The target is type I restriction endonuclease subunit M from Methylophilaceae, possibly a single domain of it.

Target sequence: MITATLKEHCDAHQLNITPFIDQYAYKQWGELSLDDIAANNDELNEVAGHVLGKYNLPTGEDIYIETSWSDVERYTVVMFCGER

Starting antibody Fv (chains H: and L:, each numbered sequentially; target residues carry no prefix): VH: DVQLQESGPSLVKPSQTLSLTCSVTGDSISRKFWSWIRKFPGNRLEYMGYVFLEGKTKYNPSLKSRISITRDTSKNQYYLDLNSVTTEDTATYYCANGGREYWGQGTLVTVSA VL: DIVLTQSPATLSVTPGNSVSLSCRASQSVSRYLHWYQQKSHESPRLLIKYASFRESGIPSRFRGRGRGTRFRLSINSVETEDFGMYFCQQDDGFPYTFGGGTKLEIK

Predicted complex (target, then binder):
């Protein structure tokens, strides 16, 4: 899922975020600290957990890709840093 | 190293406009979210609103007709205007970035006749 | 508005003991729940983002857990610098809202 604010920006600037989603899917977490990278990797083996990747758009803004899961649900959100 | 600092009057009369400035150093404001938050006596915090790209804003509905948040990217500053204040607007006002990792020191504004 | 209810209102603890602070939301906020510390005469300090992500520079004794409507902040082996106010805050639904706070004080 992509937030409306980020989608409007991407549409207006013809930005393709698929390369960032691909990096994220291969556990390349982007511009995180080493501690945050380690925390994400530890979280991957949990029954319920949360991981976050950080990336910089060509237009200069930072975005998050985050996934939250449990035994009953899983969702991924793409949003601007600071939007939430 | 990002720093925020509030400035403006500490005393405002009822019915006047409360105007504050947040000065930001260590980062550009142009492509990020910037917020105003206030703390009332008694430790109640209220999110007032934000400003973003191209001056896009979002305001707490409790303040919608009274609040304006604007920015000046050439000065790296953003601003709060709160119209028609009453004593119930007495609070410590903070500026903060969109993710609230960085806060100003806060400025107490008292609304009194 | 989404109401965040923090409990207890005051928590007295001897340094070295562990505590758990509660935040409940009136509706699901997913993981968009953040924790702040505020000491007397200071600005709020972000401790935890997204329920469980510890901010840079925050000691590992602080741990956040929860999702949906029920969240906890744990502090293992409380240190003297940990005393102060703790607030939860949600940004899943606008307007963003804060809890009423828990005061952590020395026993």
């Amino acid at each position: 899922m992509i937030t409306a604010t980020l989608k409007e920006h991407c549409d207006a600037h013809q930005l393709n975020i698929t390369p960032f989603i691909d990096q994220y899917a291969y556990k390349q977490w982007g511009e995180l600290s080493l501690d945050d990278i380690a925390a994400n990797n530890d979280e991957l083996n949990e029954v319920a957990g949360h991981v976050l990747g950080k990336y910089n758009l060509p237009t200069g803004e930072d975005i998050y890709i985050e996934t939250s899961w449990s035994d009953v649900e899983r969702y991924t959100v793409v949003m601007f840093c600071g939007e939430r | 190293d990002v720093q925020l600092q509030e400035s403006g009057p500490s005393l405002v009369k009822p019915s006047q406009t409360l105007s504050l400035t947040c000065s930001v150093t260590g980062d550009s404001i142009s492509r990020k979210f910037w917020s105003w938050i206030r703390k009332f006596p008694g430790n109640r915090l209220e999110y007032m609103g934000y400003v973003f790209l191209e001056g896009k804003t979002k305001y707490n509905p409790s303040l919608k007709s009274r609040i304006s948040i604007t920015r000046d990217t050439s000065k790296n500053q953003y601003y709060l205007d709160l119209n028609s204040v009453t004593t119930e607007d007495t609070a410590t006002y903070y500026c903060a970035n969109g993710g609230r990792e960085y806060w100003g020191q806060g400025t107490l504004v008292t609304v009194s006749a | 508005d989404i109401v965040l209810t923090q409990s207890p209102a005051t928590l007295s603890v001897t340094p070295g003991n562990s505590v758990s602070l509660s935040c409940r939301a009136s509706q699901s906020v997913s993981r968009y729940l953040h924790w702040y510390q505020q000491k007397s005469h200071e600005s709020p300090r972000l401790l935890i983002k997204y329920a469980s992500f510890r901010e840079s520079g925050i000691p590992s004794r602080f741990r956040g857990r929860g999702r949906g409507t029920r969240f906890r902040l744990s502090i293992n082996s409380v240190e003297t610098e940990d005393f102060g106010m703790y607030f939860c805050q949600q940004d899943d639904g606008f307007p963003y809202t804060f809890g009423g706070g828990t005061k952590l004080e020395i026993k």

All structures and binding effects described here are predictions from scoring modelled interfaces, not measurements.

## Step 1: L:Asp91Asn

L:Asp91, in CDR-L3, lies against Arg84, the last residue of the target sequence. Replacing it with asparagine is expected to enhance affinity, and the variant becomes the parent, the best design so far. L:Asn91 keeps the packing and hydrogen-bonds to the Arg84 backbone, as H:Arg100 now does too. A neutral side chain that can donate a hydrogen bond probably suits this backbone better than a carboxylate.

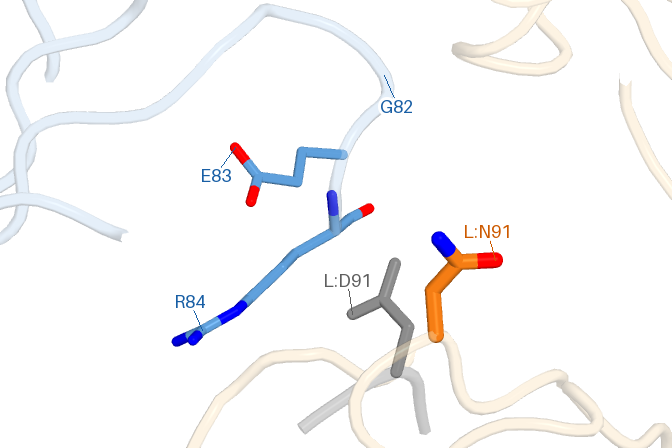
L:Asp91Asn beside Gly82, Glu83 and Arg84, with the old side chain gray, the new one orange and target residues blue. Here and below, any dashes link polar atoms that lie close in one sampled model; a bond that most other predictions lack is treated as absent in the text.

## Step 2: L:Ser30Leu

In CDR-L1, L:Ser30 hydrogen-bonds to Tyr75. With leucine here, the score is essentially unchanged and the parent stays. Packing against Tyr75 replaces the hydrogen bond, apparently an even exchange.

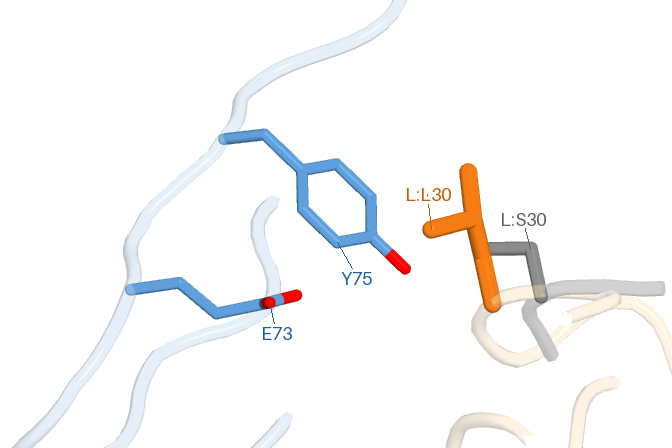
L:Ser30Leu with Glu73 and Tyr75.

## Step 3: H:Gly98Ser and L:Ser52Gly

H:Gly98 in CDR-H3 grazes Gly82, and L:Ser52 in CDR-L2 grazes His50. The double mutant is less likely to bind, by the model, and is dropped. H:Ser98 only brushes Cys81 and Gly82, while L:Gly52 makes no lasting contact. H:Phe33 loses Gly82 and H:Leu53 loses Phe80, suggesting disturbed packing nearby, though neither mutation can be singled out.

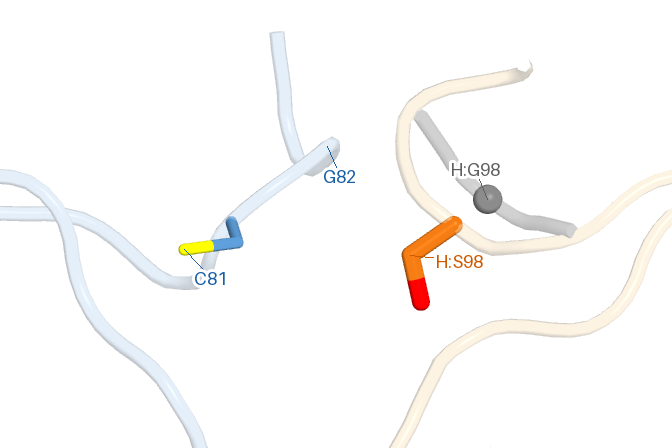
H:Gly98Ser with Cys81 and Gly82.

## Step 4: H:Leu53Phe

H:Leu53 of CDR-H2 rests against His9, Glu61 and Phe80. Phenylalanine proves inferior by the score and is not kept. The ring touches the same residues, so its contacts do not explain the loss. Its bulk may shift the neighbouring loop, since H:Phe33 no longer packs against Gly82.

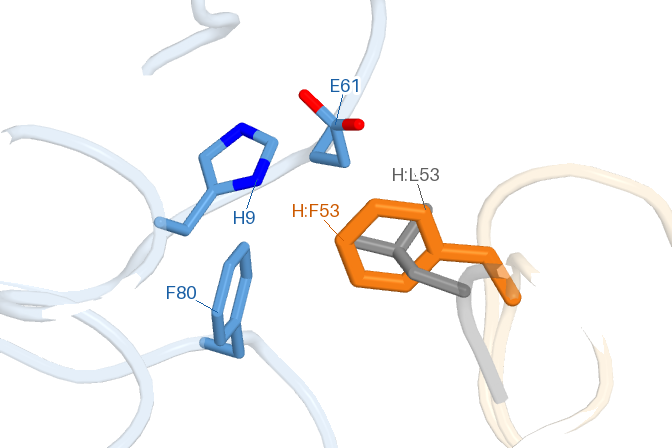
H:Leu53Phe with His9, Glu61 and Phe80.

## Step 5: H:Phe52His, H:Leu53Glu, H:Gly99Asp and L:Asn91Glu

In the parent, H:Phe52 and H:Leu53 share Phe80, the leucine also meets His9 and Glu61, H:Gly99 skims Gly82, and L:Asn91 holds the Arg84 backbone. Together, the mutations are expected to reduce affinity sharply and are rejected. The model cannot place the variant reliably. Plausibly, hydrophobic cover on Phe80 is lost while three new carboxylates face a surface already bearing Glu61 and Glu83.

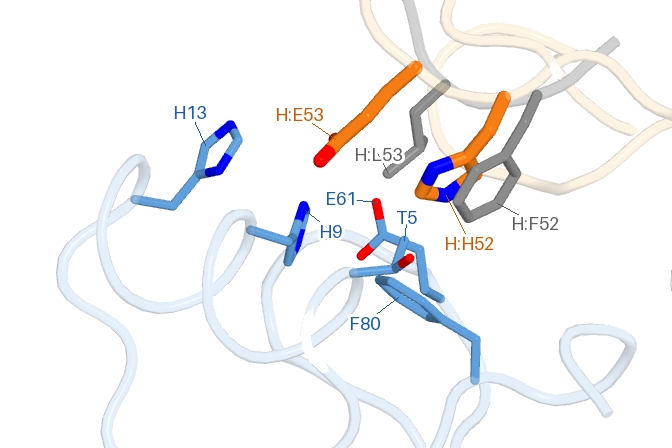
H:Leu53Glu and H:Phe52His with Thr5, His9, His13, Glu61 and Phe80.

## Step 6: L:Tyr32Asp

The ring of L:Tyr32, in CDR-L1, contacts Glu66, Met79 and Arg84. Aspartate makes the design far less likely to bind, by the model, so tyrosine remains. L:Asp32 forms a salt bridge with Arg84 but sits close to the like charge of Glu66, and both H:Arg100 and L:His34 lose hydrogen bonds to the Arg84 backbone. One ion pair apparently cannot offset the repulsion and the missing aromatic surface.

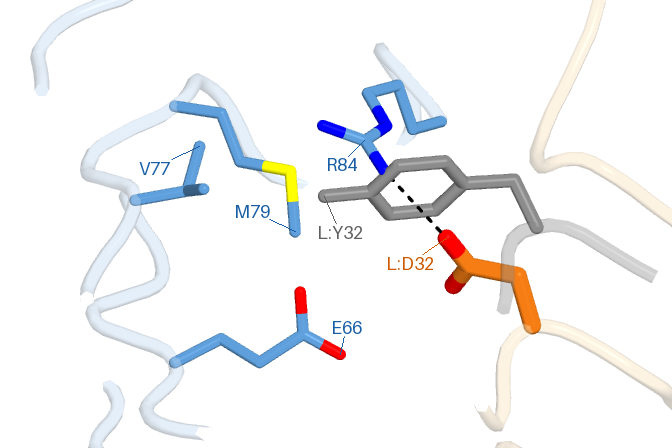
L:Tyr32Asp with Glu66, Val77, Met79 and Arg84.

## Step 7: H:Arg31Lys

H:Arg31 in CDR-H1 hydrogen-bonds to the Thr59 backbone, lies along Gly60 and Glu61, and forms a salt bridge with the latter. Lysine leaves the expected affinity about the same, and the parent stands. The salt bridge disappears, but the hydrogen bond and packing survive, suggesting that either long, basic side chain serves.

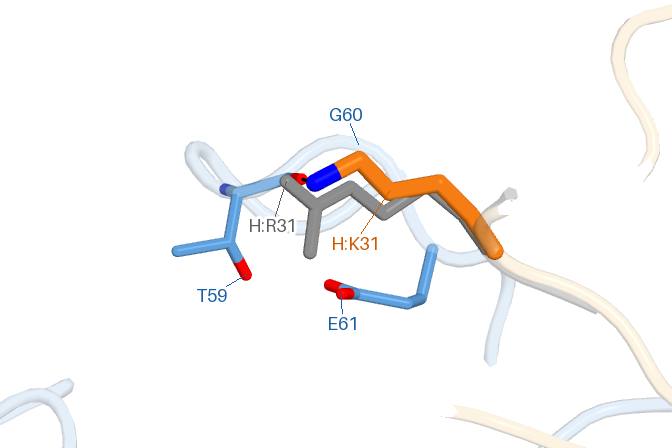
H:Arg31Lys with Thr59, Gly60 and Glu61.

## Step 8: L:Asn91Thr and L:Tyr96Phe

Both CDR-L3 residues hydrogen-bond to the target backbone, L:Asn91 at Arg84 and L:Tyr96 at Glu83. The double mutant is superior by the score and becomes the parent. Both bonds are gone: L:Thr91 simply packs against Arg84, and L:Phe96 lightly touches Glu83 and Arg84. However, L:Tyr50 gains a hydrogen bond to the Arg84 backbone, and L:Asp92 a salt bridge to its side chain. The arginine may be better seated, though the credit cannot be divided between the mutations.

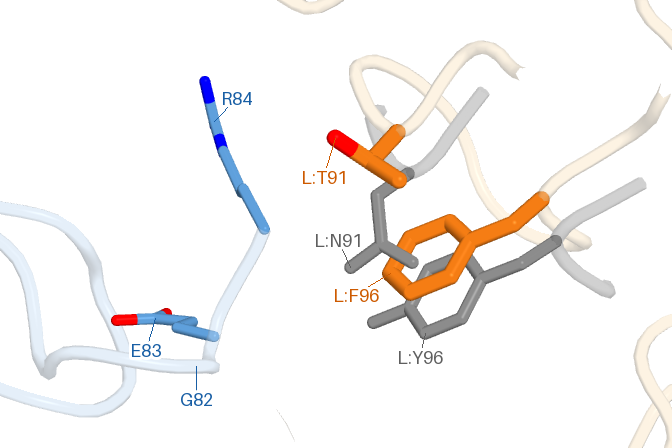
L:Asn91Thr and L:Tyr96Phe with Gly82, Glu83 and Arg84.

## Step 9: H:Lys32Asn, H:Phe33Glu, H:Gly99Ser and L:Arg31Met

H:Phe33 covers Phe80, Gly82 and Glu83, and L:Arg31 packs against and hydrogen-bonds to His50. H:Lys32 and H:Gly99 only graze Asp62 and Gly82, respectively. This combination is expected to reduce affinity and is set aside. H:Asn32 hydrogen-bonds to Asp62 and H:Glu33 to the Gly82 backbone, while H:Ser99 meets Cys81 and L:Met31 retains only packing on His50. These gains may be outweighed by losing the ring on Phe80 and the bonds from H:Arg31 to Thr59 and Glu61.

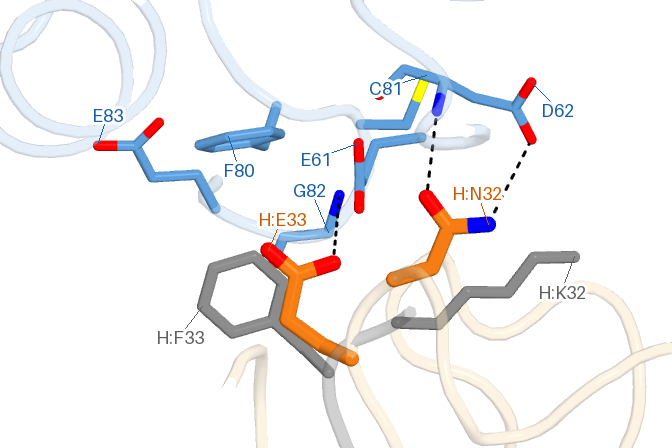
H:Phe33Glu and H:Lys32Asn with Glu61, Asp62, Phe80, Cys81, Gly82 and Glu83.

## Step 10: L:Ser30Leu

In the current parent, L:Ser30 makes only slight contact with Tyr75. By the model, the leucine variant is about as likely to bind, and it is not adopted. Leucine again packs against Tyr75, a contact that seems to add little alone.

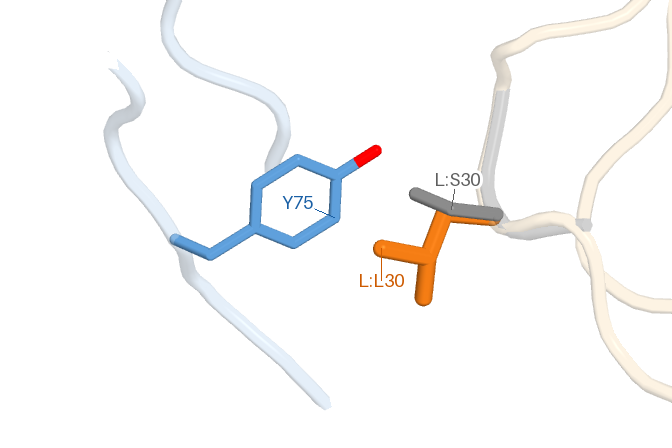
L:Ser30Leu with Tyr75.

## Step 11: H:Lys32His

H:Lys32 of CDR-H1 just reaches Asp62. Histidine scores about level with the parent, which is retained. It has no persistent target contact, so the lysine probably contributes little despite the nearby acid.

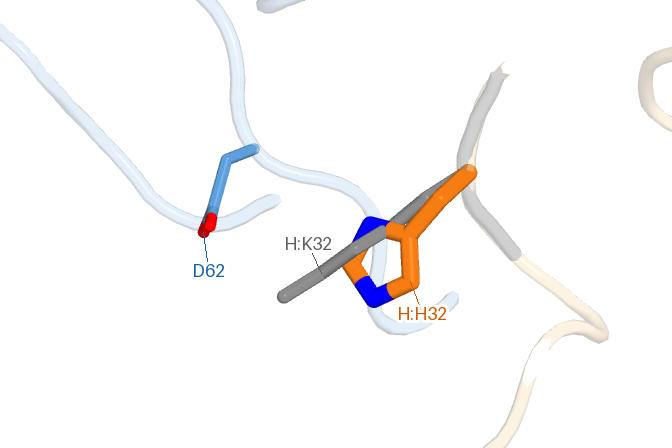
H:Lys32His with Asp62.

## Step 12: L:Thr91Ile

L:Thr91 sits against Arg84. Exchanging it for isoleucine is expected to reduce affinity, and threonine stays. Isoleucine still contacts Arg84, but L:Tyr50 loses its hydrogen bond to that residue's backbone, L:Tyr32 loses Met79 and L:Phe53 loses Val51. A larger, wholly nonpolar side chain may unsettle the surrounding contacts.

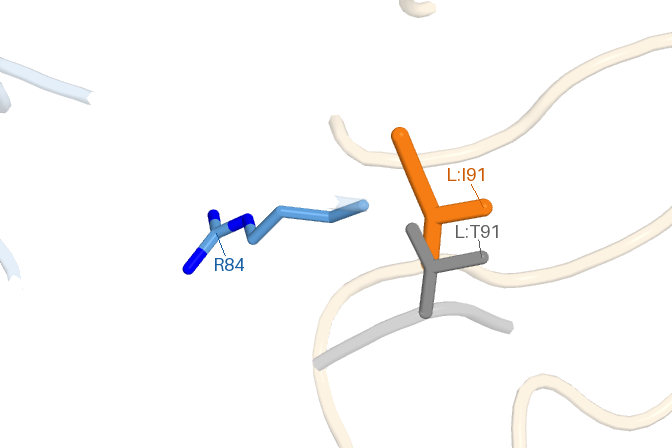
L:Thr91Ile with Arg84.

## Step 13: L:Tyr32Asn and L:Thr91Tyr

Both original residues pack against Arg84, and L:Tyr32 also contacts Met79 and hydrogen-bonds to Glu66. The variant is markedly inferior by the score and is discarded. No dependable binding geometry emerges. Removing the ring at L:32 was also costly in step 6, and tyrosine at L:91 may add crowding, but the effects cannot be separated.

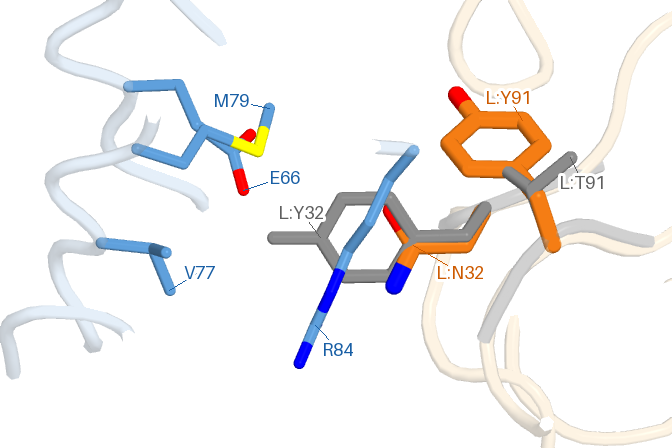
L:Tyr32Asn and L:Thr91Tyr, laid onto the parent's pose, with Glu66, Val77, Met79 and Arg84.

## Step 14: H:Leu53Met and H:Lys56Gly

In CDR-H2, H:Leu53 rests on Glu61, while H:Lys56 lightly touches Glu8. The model finds the double mutant much less likely to bind, leaving the parent in place. H:Met53 reaches Glu61 and Phe80, and H:Gly56 has no stable contact. H:Phe52 loses Phe80, and H:Arg31 loses its bonds to Thr59 and Glu61. Glycine may loosen the loop, or methionine may displace its neighbours.

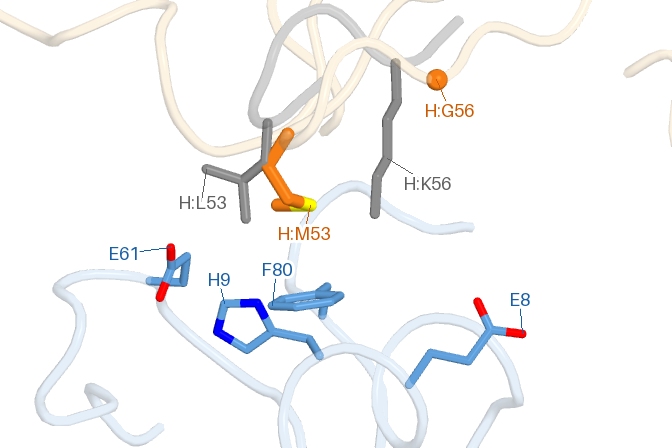
H:Leu53Met and H:Lys56Gly with Glu8, His9, Glu61 and Phe80.

## Step 15: H:Arg31Lys, H:Lys32His, L:Ser30Leu and L:Phe53Leu

H:Arg31 engages Thr59, Gly60 and Glu61, while H:Lys32 brushes Asp62 and L:Ser30 brushes Tyr75. L:Phe53, in CDR-L2, spans His50, Val51 and Leu52. The four mutations together are expected to enhance affinity and are carried forward. H:Lys31 preserves the arginine's contacts, this time including the salt bridge, and H:His32 still skims Asp62. L:Leu30 packs against Tyr75, L:Leu53 keeps His50 and Leu52, and H:Leu53 regains His9. The first three mutations were each neutral alone, but L:Phe53Leu was never isolated, so the gain could arise from it or from the combination.

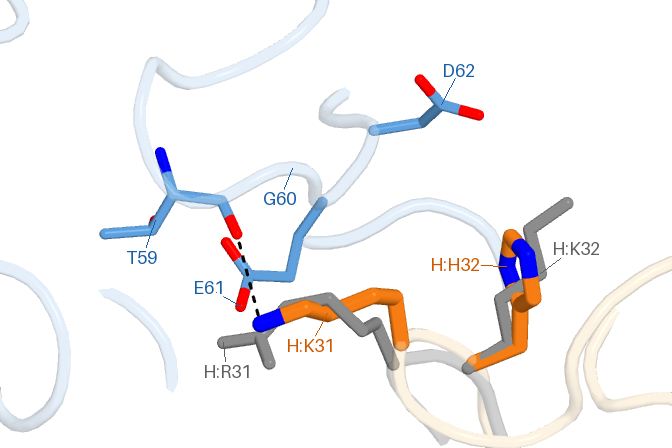
H:Arg31Lys and H:Lys32His with Thr59, Gly60, Glu61 and Asp62.

## What the target favors

The step 15 design is the best overall, with a confidently modelled interface and a score far superior to that of the start. It carries H:Arg31Lys, H:Lys32His, L:Ser30Leu, L:Phe53Leu, L:Asp91Thr and L:Tyr96Phe.

Final sequence: VH: DVQLQESGPSLVKPSQTLSLTCSVTGDSISKHFWSWIRKFPGNRLEYMGYVFLEGKTKYNPSLKSRISITRDTSKNQYYLDLNSVTTEDTATYYCANGGREYWGQGTLVTVSA VL: DIVLTQSPATLSVTPGNSVSLSCRASQSVLRYLHWYQQKSHESPRLLIKYASLRESGIPSRFRGRGRGTRFRLSINSVETEDFGMYFCQQTDGFPFTFGGGTKLEIK

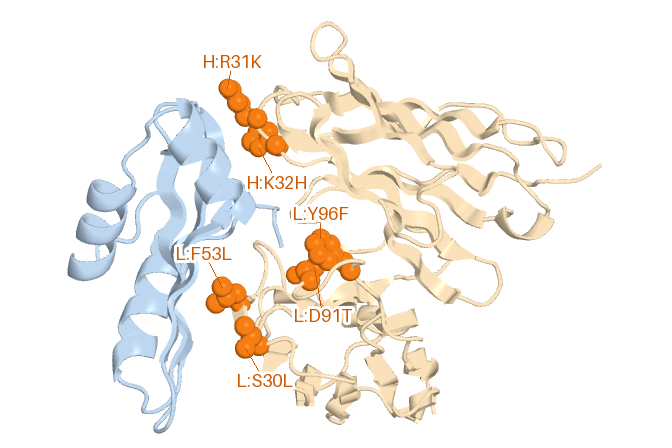
The final complex, with the target pale blue, the binder pale orange and side chains that differ from the start as orange spheres.

The predictions favor a binder that encloses Arg84, with L:Asp92 pairing with its charge and L:Tyr50, H:Arg100 and a small, neutral, polar residue at L:91 hydrogen-bonding to its backbone. They favor tyrosine at L:32, across Glu66, Met79 and Arg84. The best design also covers Phe80 with aromatic rings at H:33 and H:52, and His50 and Leu52 with L:Tyr50 and L:Leu53. Leucine suits H:53, between His9 and Glu61, while basic side chains at H:31 and H:56 complement Glu61 and Glu8. Positions L:30 and H:32 appear tolerant.

The predictions disfavor acid at L:32 or L:91 and added bulk at L:91 or H:53. Variants that trade interface rings for small or polar side chains consistently fare worse, even when they gain a hydrogen bond or salt bridge.